Fitting an antibody to a Ligilactobacillus diphosphokinase

A surface that mixes charged and nonpolar groups poses an awkward chemical problem: a binder must cover the greasy parts without stripping water from charges that have no other partner. This site on 2-amino-4-hydroxy-6-hydroxymethyldihydropteridine diphosphokinase from Ligilactobacillus is such a surface, with acids, lysines and glutamines among a proline and several hydrophobic side chains. The binder is an antibody Fv. All structures and binding changes here are predicted by computation, not measured.

Target sequence: MKEINIVYLSLGTNLGNKVLNLKKIIKAFEDDPQIEILKKSSVFETSPVGGIEQDNFYNMVIKICTTYSPNELLKVIHLIEKQLKRIRNIRWGPRTADIDMLTFNNQEISTSCLKIPHPEMLNRLFVLKPLLEITHSAFYSYEKLKQAEKKILQNDDQKIINKGALK

Starting design: VH: QVQLVESGGGLVQPGGSLRLSCAASGLTIVINAMNWVRQAPGKGLEWVSVIGIAGSTYYADSVKGRFTISRHNSKNTLYLEMNSLRPEDTAVYYCARAVGQLRYRLDVWGQGTTVTVSS VL: DIQLTQSPSSLSASVGDRVTITCQASQDISKYLNWYQQKPGKAPKLLIYDASKLQTGVPSRFSASGSGTDFTFTISSLQPEDIATYYCQHGKYTTTQPVTFGGGTKVEIK

Predicted complex (target, then binder):
């Protein structure tokens, strides 16, 4: 039998109908018979990081269980992102879909294609806020998440608004 | 709305080869888990193969090593390449989509294409 | 591997009769069992999933229940258009053999 893996994914979009784009990502995961969605965070509106002027992002985090290996799940993520980007004829700038693997069980993975835990997980309020919403003290590295969130909020350089559940 | 149409069935001699096609409209093959299921004359349903969204393939023991499931993204088509055919491979072959968040059910089926393996 | 045993293999009933079909799994499969209808010369059609949930558009005379190893499918009042073979199917994507069908039950009008 294949093992069941627990994975946290960050979902983001800053192009077009942002609510609809998140719904399309959720639908794609729901339709995959190797994935079950266990929890969904609220949707958060955030400003872009990295000093690039773009529209604000809508972000959320989901907890899934899956029979995929890390590399298989990465392939699925890339296929979903490609499918949604085909609707837009824009080569750079705003993104229709941005799906990041945050954690895969309690594993550490460092290959040329995949780093787990995600290297920016502790640096991005748009990841930490929704991730903390759907995790608890038994989560691997929970205290590191809380410490990282506290540090970012003290710096006042990232703004975030809770938009409620994805309707 | 969603439609799957199989083709490529026919009469073939034992030891021969055949390739089945399943063309899709209203769904995208590469982002769905796609299956082949067969039914011998007067018999029940037998699962044959699946290609998952990530590209992994699985086969029933009865066809492993002889059949290959594949897909073509730009043609939106699923294939079953059948080699070293035997009389017991005679069946109607259906393509079907699987859904169900680890609870795997086949919610969309094609009409089937008939394969006959006899001298 | 999981085996599914359907009973009976065939039955004959009158219009209006209550029809009951059983499916036994060789091990505990929780509620991971689906039911299909296949009319003569047609592809199978999903009727019931996750042991008891009706697929959209399926008439309310069809129902099912069960959990673990013992599952039941019922037609509360048999209609002429219900002449078909009915299959149970286990679906769990935790194995390399994700789909197993029962042997089928042929339902006829006498």
């Amino acid at each position: 039998m294949k093992e069941i893996n627990i994975v946290y994914l960050s979902l983001g979009t800053n192009l077009g109908n942002k609510v609809l784009n998140l719904k399309k990502i959720i639908k794609a995961f729901e339709d995959d018979p190797q994935i079950e969605i266990l929890k969904k965070s609220s949707v958060f509106e955030t400003s872009p990081v990295g000093g690039i002027e773009q529209d604000n992002f809508y972000n959320m985090v989901i907890k899934i269980c899956t029979t995929y290996s890390p590399n298989e799940l990465l392939k699925v993520i890339h296929l979903i992102e490609k499918q949604l980007k085909r609707i837009r004829n824009i080569r750079w700038g705003p993104r229709t879909a941005d799906i990041d693997m945050l954690t895969f069980n309690n594993q550490e993975i460092s290959t040329s294609c995949l780093k787990i835990p995600h290297p920016e997980m502790l640096n991005r309020l748009f990841v930490l806020k929704p991730l903390l919403e759907i995790t608890h003290s038994a989560f691997y590295s929970y205290e590191k998440l809380k410490q990282a969130e506290k540090k970012i909020l003290q710096n006042d350089d990232q703004k975030i608004i809770n938009k409620g559940a994805l309707k | 709305q969603v439609q799957l149409v199989e083709s490529g069935g026919g009469l073939v001699q034992p030891g021969g080869s055949l390739r089945l096609s399943c063309a899709a409209s209203g769904l995208t093959i590469v982002i769905n888990a796609m299956n082949w299921v067969r039914q011998a004359p007067g018999k029940g349903l037998e699962w044959v193969s699946v290609i998952g969204i990530a590209g992994s393939t699985y086969y029933a023991d009865s066809v492993k090593g002889r059949f290959t499931i594949s897909r073509h993204n730009s043609k939106n088509t699923l294939y079953l390449e059948m080699n070293s055919l035997r009389p017991e491979d005679t069946a109607v072959y259906y393509c079907a989509r699987a859904v169900g968040q680890l609870r795997y059910r086949l919610d969309v089926w094609g009409q089937g294409t008939t394969v006959t393996v006899s001298s | 591997d999981i085996q599914l045993t359907q009973s009976p293999s065939s039955l004959s009933a009158s219009v209006g009769d209550r029809v009951t079909i059983t499916c036994q799994a060789s091990q505990d499969i929780s509620k991971y069992l689906n039911w299909y209808q296949q009319k003569p010369g047609k592809a199978p059609k999903l009727l019931i999933y996750d042991a008891s949930k009706l697929q959209t558009g399926v008439p309310s005379r069809f129902s099912a229940s069960g959990s673990g190893t013992d599952f039941t499918f019922t037609i509360s009042s048999l209609q002429p258009e219900d002449i078909a073979t009915y299959y149970c199917q286990h679906g769990k994507y935790t194995t390399t053999q994700p789909v197993t069908f029962g042997g089928g039950t042929k339902v006829e009008i006498k």

Residues are numbered sequentially along each chain, not by an antibody scheme. Each mutant is built from and compared with the working design, the best so far.

1. Heavy Ala98Gly/Leu102Tyr with light Tyr93Arg/Thr95Gly is predicted to impair binding severely. Heavy Leu102 and light Tyr93 normally meet target Pro33 and Gln34, the leucine through a backbone hydrogen bond as well as packing. The mutant has no reliable docking geometry. New bulk and charge at this loop could be responsible, as could the flexible glycines.

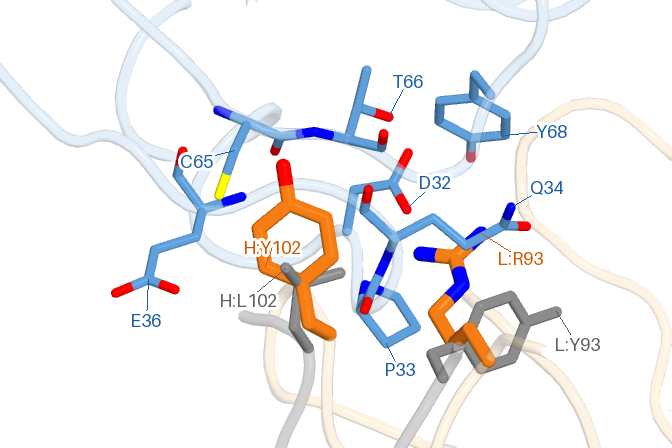
Light Tyr93Arg and heavy Leu102Tyr are overlaid on the earlier pose near target Pro33 and Gln34, with old side chains gray, new ones orange and target residues blue. These views use one predicted model apiece and draw its polar contacts as dashes; the discussion ignores those that don't recur across predictions.

2. With heavy Val99Tyr alone, predicted affinity is far lower. This CDR-H3 valine only grazes target Asp31 and Pro33, yet the mutant finds no convincing fit. There is probably too little room for an aromatic ring.

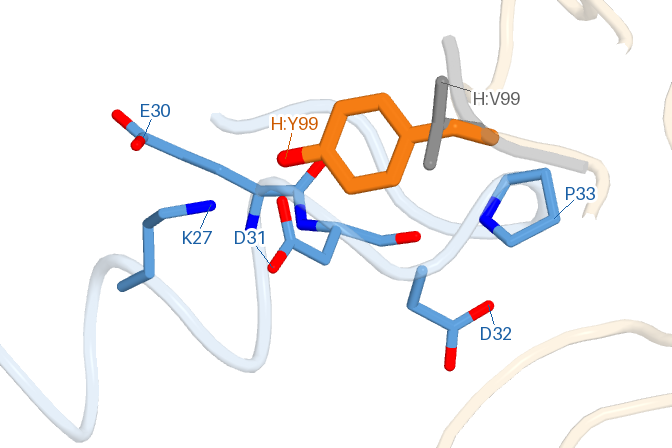
Heavy Val99Tyr is overlaid on the earlier pose near target Asp31 and Pro33.

3. Light Lys92Tyr/Thr94Trp/Thr95Trp sends computed binding sharply down. Light Thr94 normally pairs its backbone with target Lys2 and rests against target Ile4, while the other two brush the same terminus. Three aromatics may crowd CDR-L3, though the resulting complex is too uncertain to tell.

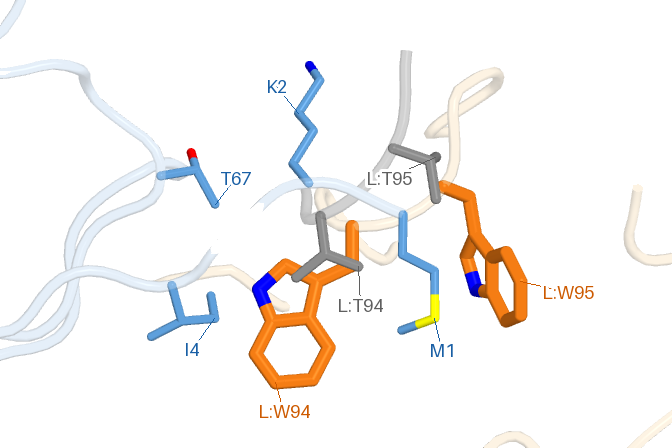
Light Thr94Trp/Thr95Trp is shown with target Met1, Lys2 and Ile4.

4. Heavy Gly52Tyr with light Tyr93Phe/Thr96Asn is predicted to improve binding, and becomes the working design. Without its hydroxyl, the light 93 ring trades target Pro33 for Lys2 and Thr67 while keeping Gln34, perhaps suiting their nonpolar portions. Heavy Tyr52 only skims target Gln34, and light Asn96 has no lasting contact. The heavy Ala54 backbone gains a hydrogen bond to target Lys75, while heavy Ser56 and Tyr58 let go of target Glu72 and Lys2, respectively. No single mutation can take the credit.

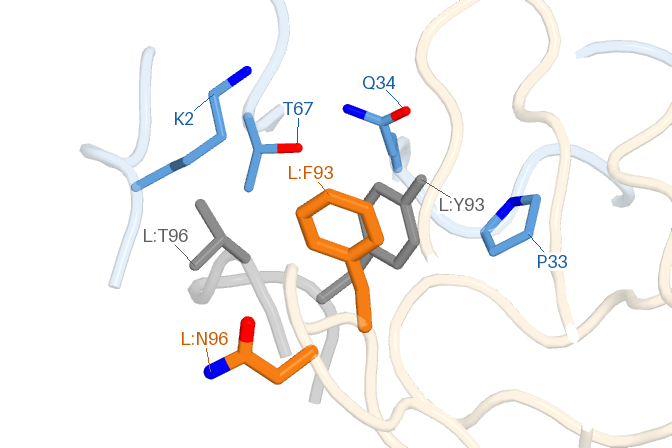
Light Tyr93Phe/Thr96Asn is shown with target Lys2, Pro33, Gln34 and Thr67.

5. For heavy Tyr52His/Arg97Asn/Ala98Asn with light Thr95Asp, predicted affinity is much lower. Heavy Arg97 can no longer supply its salt bridge to target Asp31, and an acid replaces the light threonine lying against target Lys2. No dependable pose emerges, so the lost charge pair is only a plausible cause.

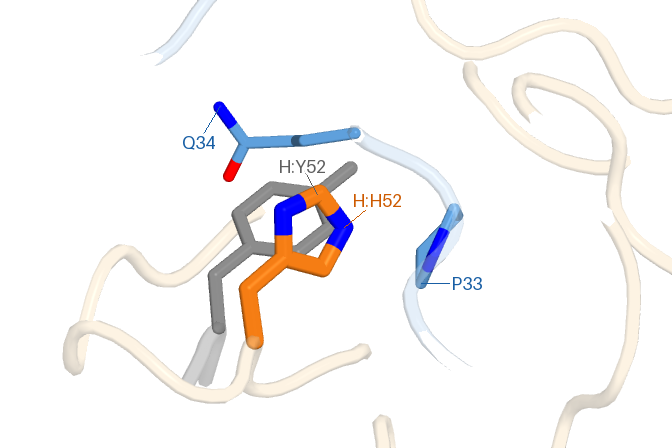
Heavy Tyr52His appears beside target Pro33 and Gln34.

6. Heavy Ala33Met with light Lys92Gly/Thr95Glu is predicted to diminish binding greatly. The methyl of heavy Ala33 sits against target Pro33, where methionine may not fit. The light mutations also alter charge near the target's N-terminus, and the poorly defined complex cannot separate these effects.

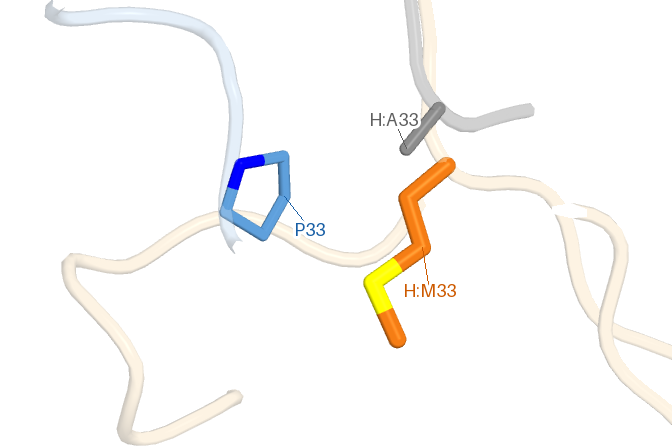
Heavy Ala33Met appears beside target Pro33.

7. With heavy Ile53Asp/Ala54Gly/Leu102Ala, computed binding goes steeply down. Heavy Ile53 normally touches target Asp32 and Val76, where another acid would likely be repelled. The other mutations remove carbon that covers target Tyr68 and Glu72 (heavy Ala54) and target Gln34 and Glu36 (heavy Leu102). The antibody cannot be placed reliably.

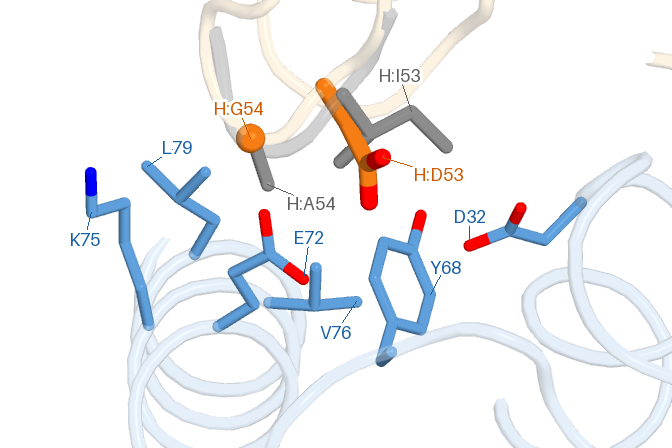
Heavy Ile53Asp/Ala54Gly is overlaid on the earlier pose near target Asp32, Tyr68 and Val76.

8. Light Lys31Asn is predicted to boost binding and is carried forward. Neither side chain at this CDR-L1 position holds a contact with the target. Elsewhere, heavy Gln101 recovers a hydrogen bond to the target Ile37 backbone, also seen in the starting design. The effect seems indirect, and the contacts do not explain how it arises.

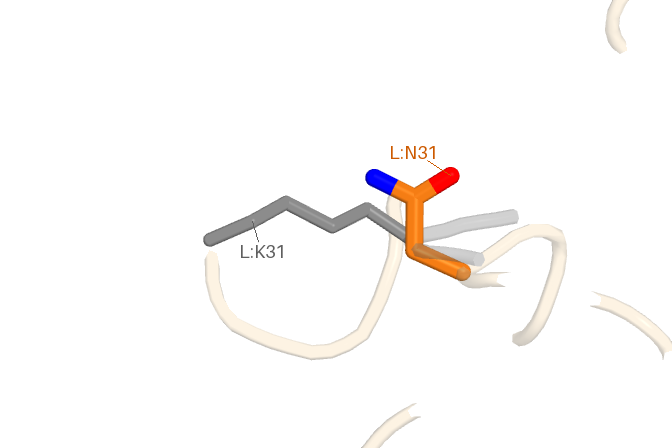
Light Lys31Asn is shown with no target residue close enough to draw.

9. Heavy Leu102Phe/Tyr104Met with light Lys92Arg/Asn96Thr leaves predicted affinity about the same and is not kept. Heavy Phe102 retains the backbone bond to target Pro33 and extends its packing to target Ile4, Ile35 and Cys65. Heavy Met104 covers the proline as tyrosine does, and both light positions stay off the target. More contact need not mean better computed binding.

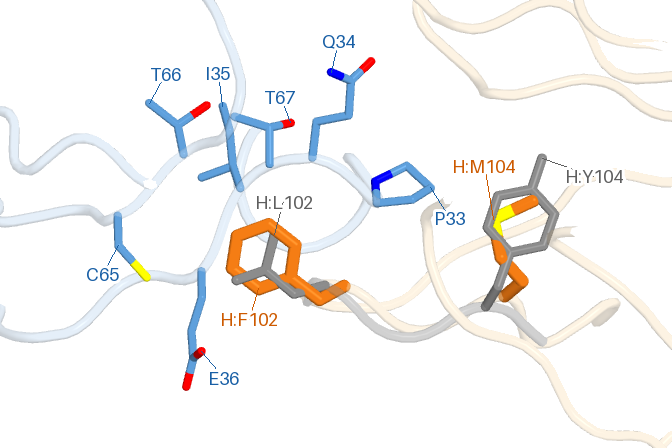
Heavy Leu102Phe/Tyr104Met is shown with target Pro33, Ile35 and Cys65.

10. Heavy Ile31Trp/Ala54Gln/Gln101Met makes predicted affinity far lower. Heavy Ile31 normally nestles against the target helix at Leu79, Ile80 and Gln83, and both it and heavy Ala54 now grow. Methionine also lacks the amide with which heavy Gln101 bonds to target Ile37. Crowding or the missing bond could explain why no clear binding mode appears.

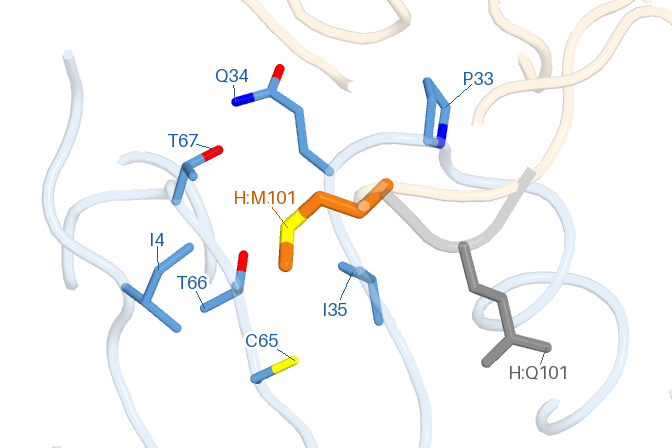
Heavy Gln101Met is shown with target Pro33, Gln34 and Ile35.

11. Heavy Thr28Asn/Ile53Thr/Gly100Asn/Arg103Ile is predicted to impair binding badly. Heavy Thr28 normally hydrogen-bonds to target Gln83, and heavy Gly100 passes close to target Asp31 through Pro33, where a side chain may not fit. Heavy Ile53 meets target Asp32 and Val76, while heavy Arg103 only brushes the proline. Without a trustworthy pose, the cause stays open.

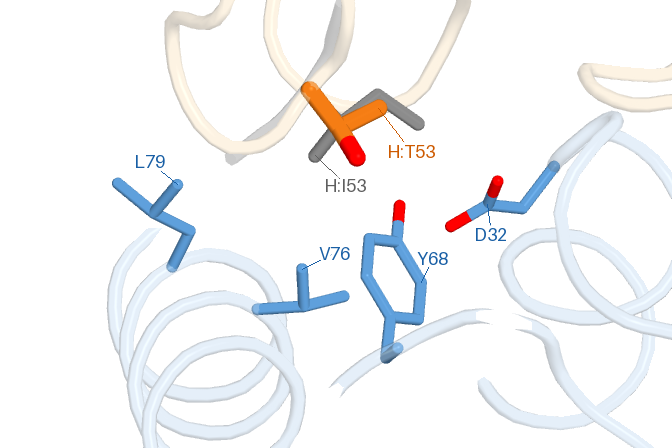
Heavy Ile53Thr is overlaid on the earlier pose near target Asp32 and Val76.

12. After heavy Thr28Ile/Ala33Arg/Arg97Trp/Val99Ala, computed binding goes far down. The mutations remove the hydroxyl that bonds to target Gln83, put a long cation against target Pro33, and take away the salt bridge and valine packing at target Asp31. Any of these could leave the complex as unsettled as it is.

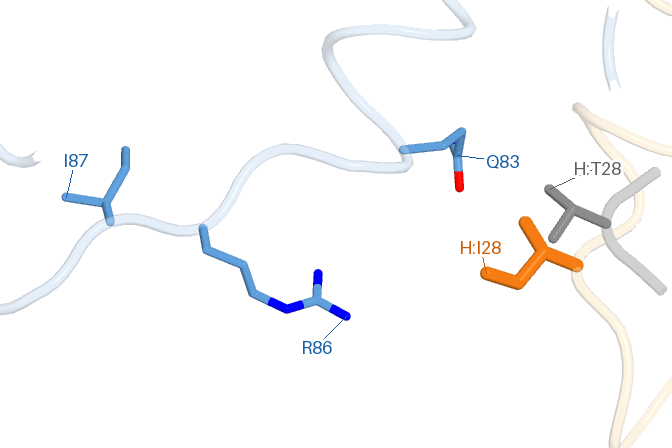
Heavy Thr28Ile appears near target Gln83, Arg86 and Ile87.

13. With heavy Ile53Thr/Tyr104Ala and light Gln55His/Thr95Ile, predicted affinity is higher, and all four mutations enter the working design. Light Ile95 lies against target Lys2 and Gln34, plausibly along their methylene groups, whereas the threonine by now has no steady contact. Heavy Tyr52 also settles onto target Gln34. In exchange, heavy Thr53 keeps target Val76 but loses Asp32, heavy Ala104 leaves target Pro33, and heavy Ala54 loses its bond to target Lys75. Light His55 stays clear of the target. Credit cannot be divided, but heavy Ile53Thr now seems unlikely to explain mutant 11 alone.

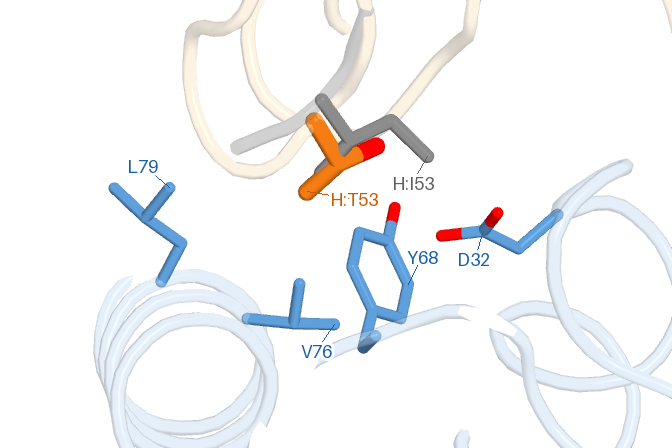
Heavy Ile53Thr is shown with target Asp32, Tyr68 and Val76.

14. Heavy Asn32Arg/Gln101Tyr/Arg103Phe is predicted to diminish binding drastically. Of the three original residues, only heavy Gln101 is closely engaged, lying across target Glu30 and Glu36 and bonding to target Ile37. Its replacement is the leading suspect, though no credible pose confirms this.

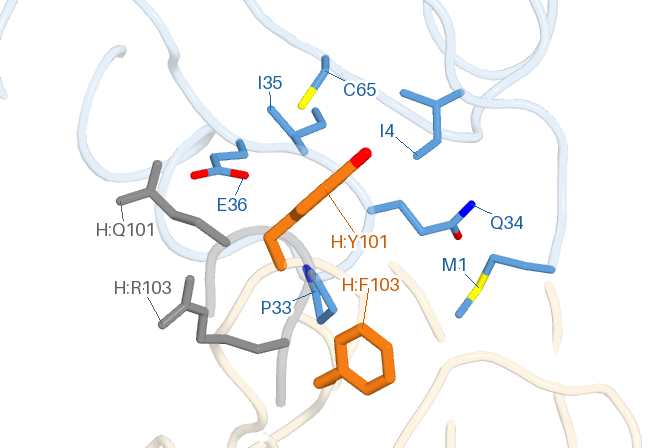
Heavy Gln101Tyr/Arg103Phe is shown with target Pro33, Ile35 and Glu36.

15. Heavy Ala33Leu by itself drives computed binding sharply down. A branched side chain replaces the methyl against target Pro33, and the antibody no longer docks convincingly. Together with methionine and arginine earlier, this suggests a space that fits only a small residue.

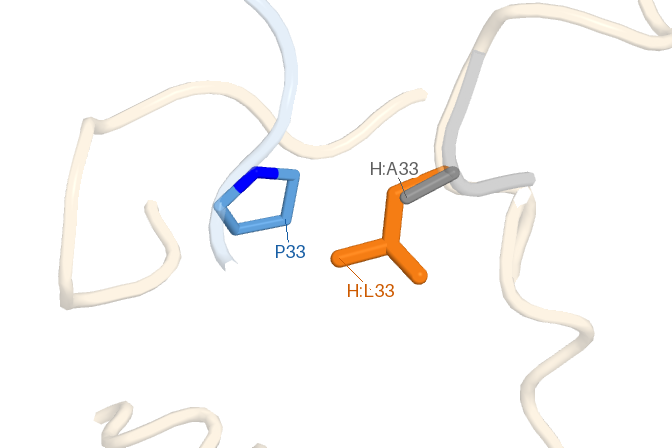
Heavy Ala33Leu appears beside target Pro33.

16. For heavy Ile31Ser/Val99His/Gln101Asn with light Phe93Trp, predicted affinity is much lower. Serine offers less cover for target Leu79, and asparagine may be too short to reach target Ile37. Histidine adds bulk by target Asp31, as does tryptophan by target Pro33, Gln34 and Thr67. These remain inferences, since the mutant's placement is uncertain.

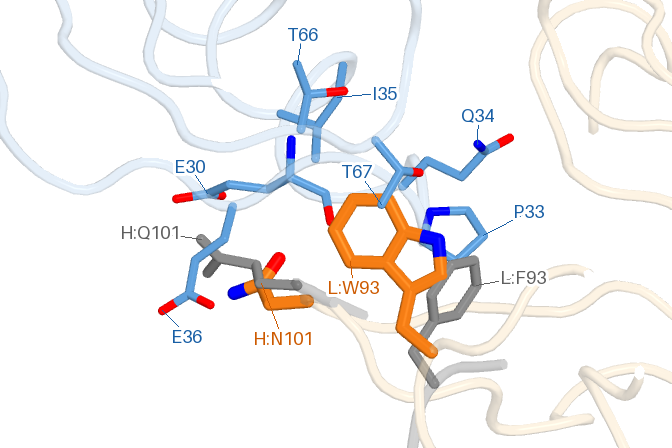
Heavy Gln101Asn and light Phe93Trp are shown with target Glu30, Gln34 and Thr67.

17. Heavy Arg97Asp/Gln101His/Leu102Phe with light Ile95Leu is predicted to impair binding severely. It puts an acid near target Asp31, replaces the amide that bonds to target Ile37, and reshapes the side chain against target Lys2 and Gln34. No reliable complex results. Heavy Phe102 is tolerated in mutant 9, so the other mutations are likelier causes.

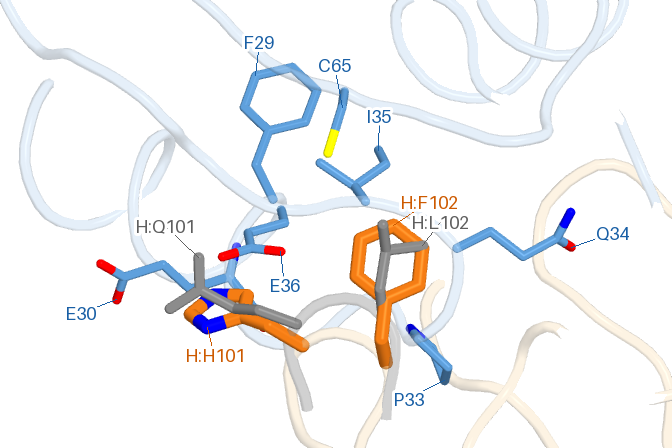
Heavy Gln101His/Leu102Phe is shown with target Glu30, Pro33 and Glu36.

The best design is mutant 13, with far higher predicted affinity than the start. It carries heavy Gly52Tyr/Ile53Thr/Tyr104Ala and light Lys31Asn/Gln55His/Tyr93Phe/Thr95Ile/Thr96Asn.

Final sequence: VH: QVQLVESGGGLVQPGGSLRLSCAASGLTIVINAMNWVRQAPGKGLEWVSVIYTAGSTYYADSVKGRFTISRHNSKNTLYLEMNSLRPEDTAVYYCARAVGQLRARLDVWGQGTTVTVSS VL: DIQLTQSPSSLSASVGDRVTITCQASQDISNYLNWYQQKPGKAPKLLIYDASKLHTGVPSRFSASGSGTDFTFTISSLQPEDIATYYCQHGKFTINQPVTFGGGTKVEIK

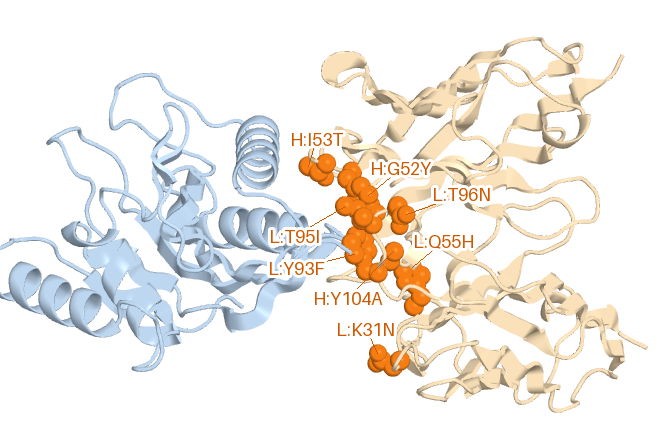
The final complex shows the target in pale blue and the binder in pale orange, with side chains that differ from the start as orange spheres.

The predictions favor a close fit around target Pro33 and Gln34: a small alanine at heavy 33, a compact valine at heavy 99, and a hydrophobic leucine or phenylalanine at heavy 102 whose backbone bonds to the proline. Heavy Tyr52, light Phe93 and light Ile95 complete the packing around target Gln34, though each arrives alongside other mutations. Heavy Gln101 supplies an amide for the target Ile37 backbone. Along the target helix from Glu72 to Gln83, small or aliphatic side chains at heavy 28, 30, 31, 53 and 54 provide the cover.

The clearest thing to avoid is added bulk at heavy 33 or 99, where single mutations greatly lower predicted affinity. Combined mutants also argue, less directly, against replacing heavy Gln101 or Arg97, placing acids near target Asp31 and Asp32, or loading CDR-L3 with tryptophan.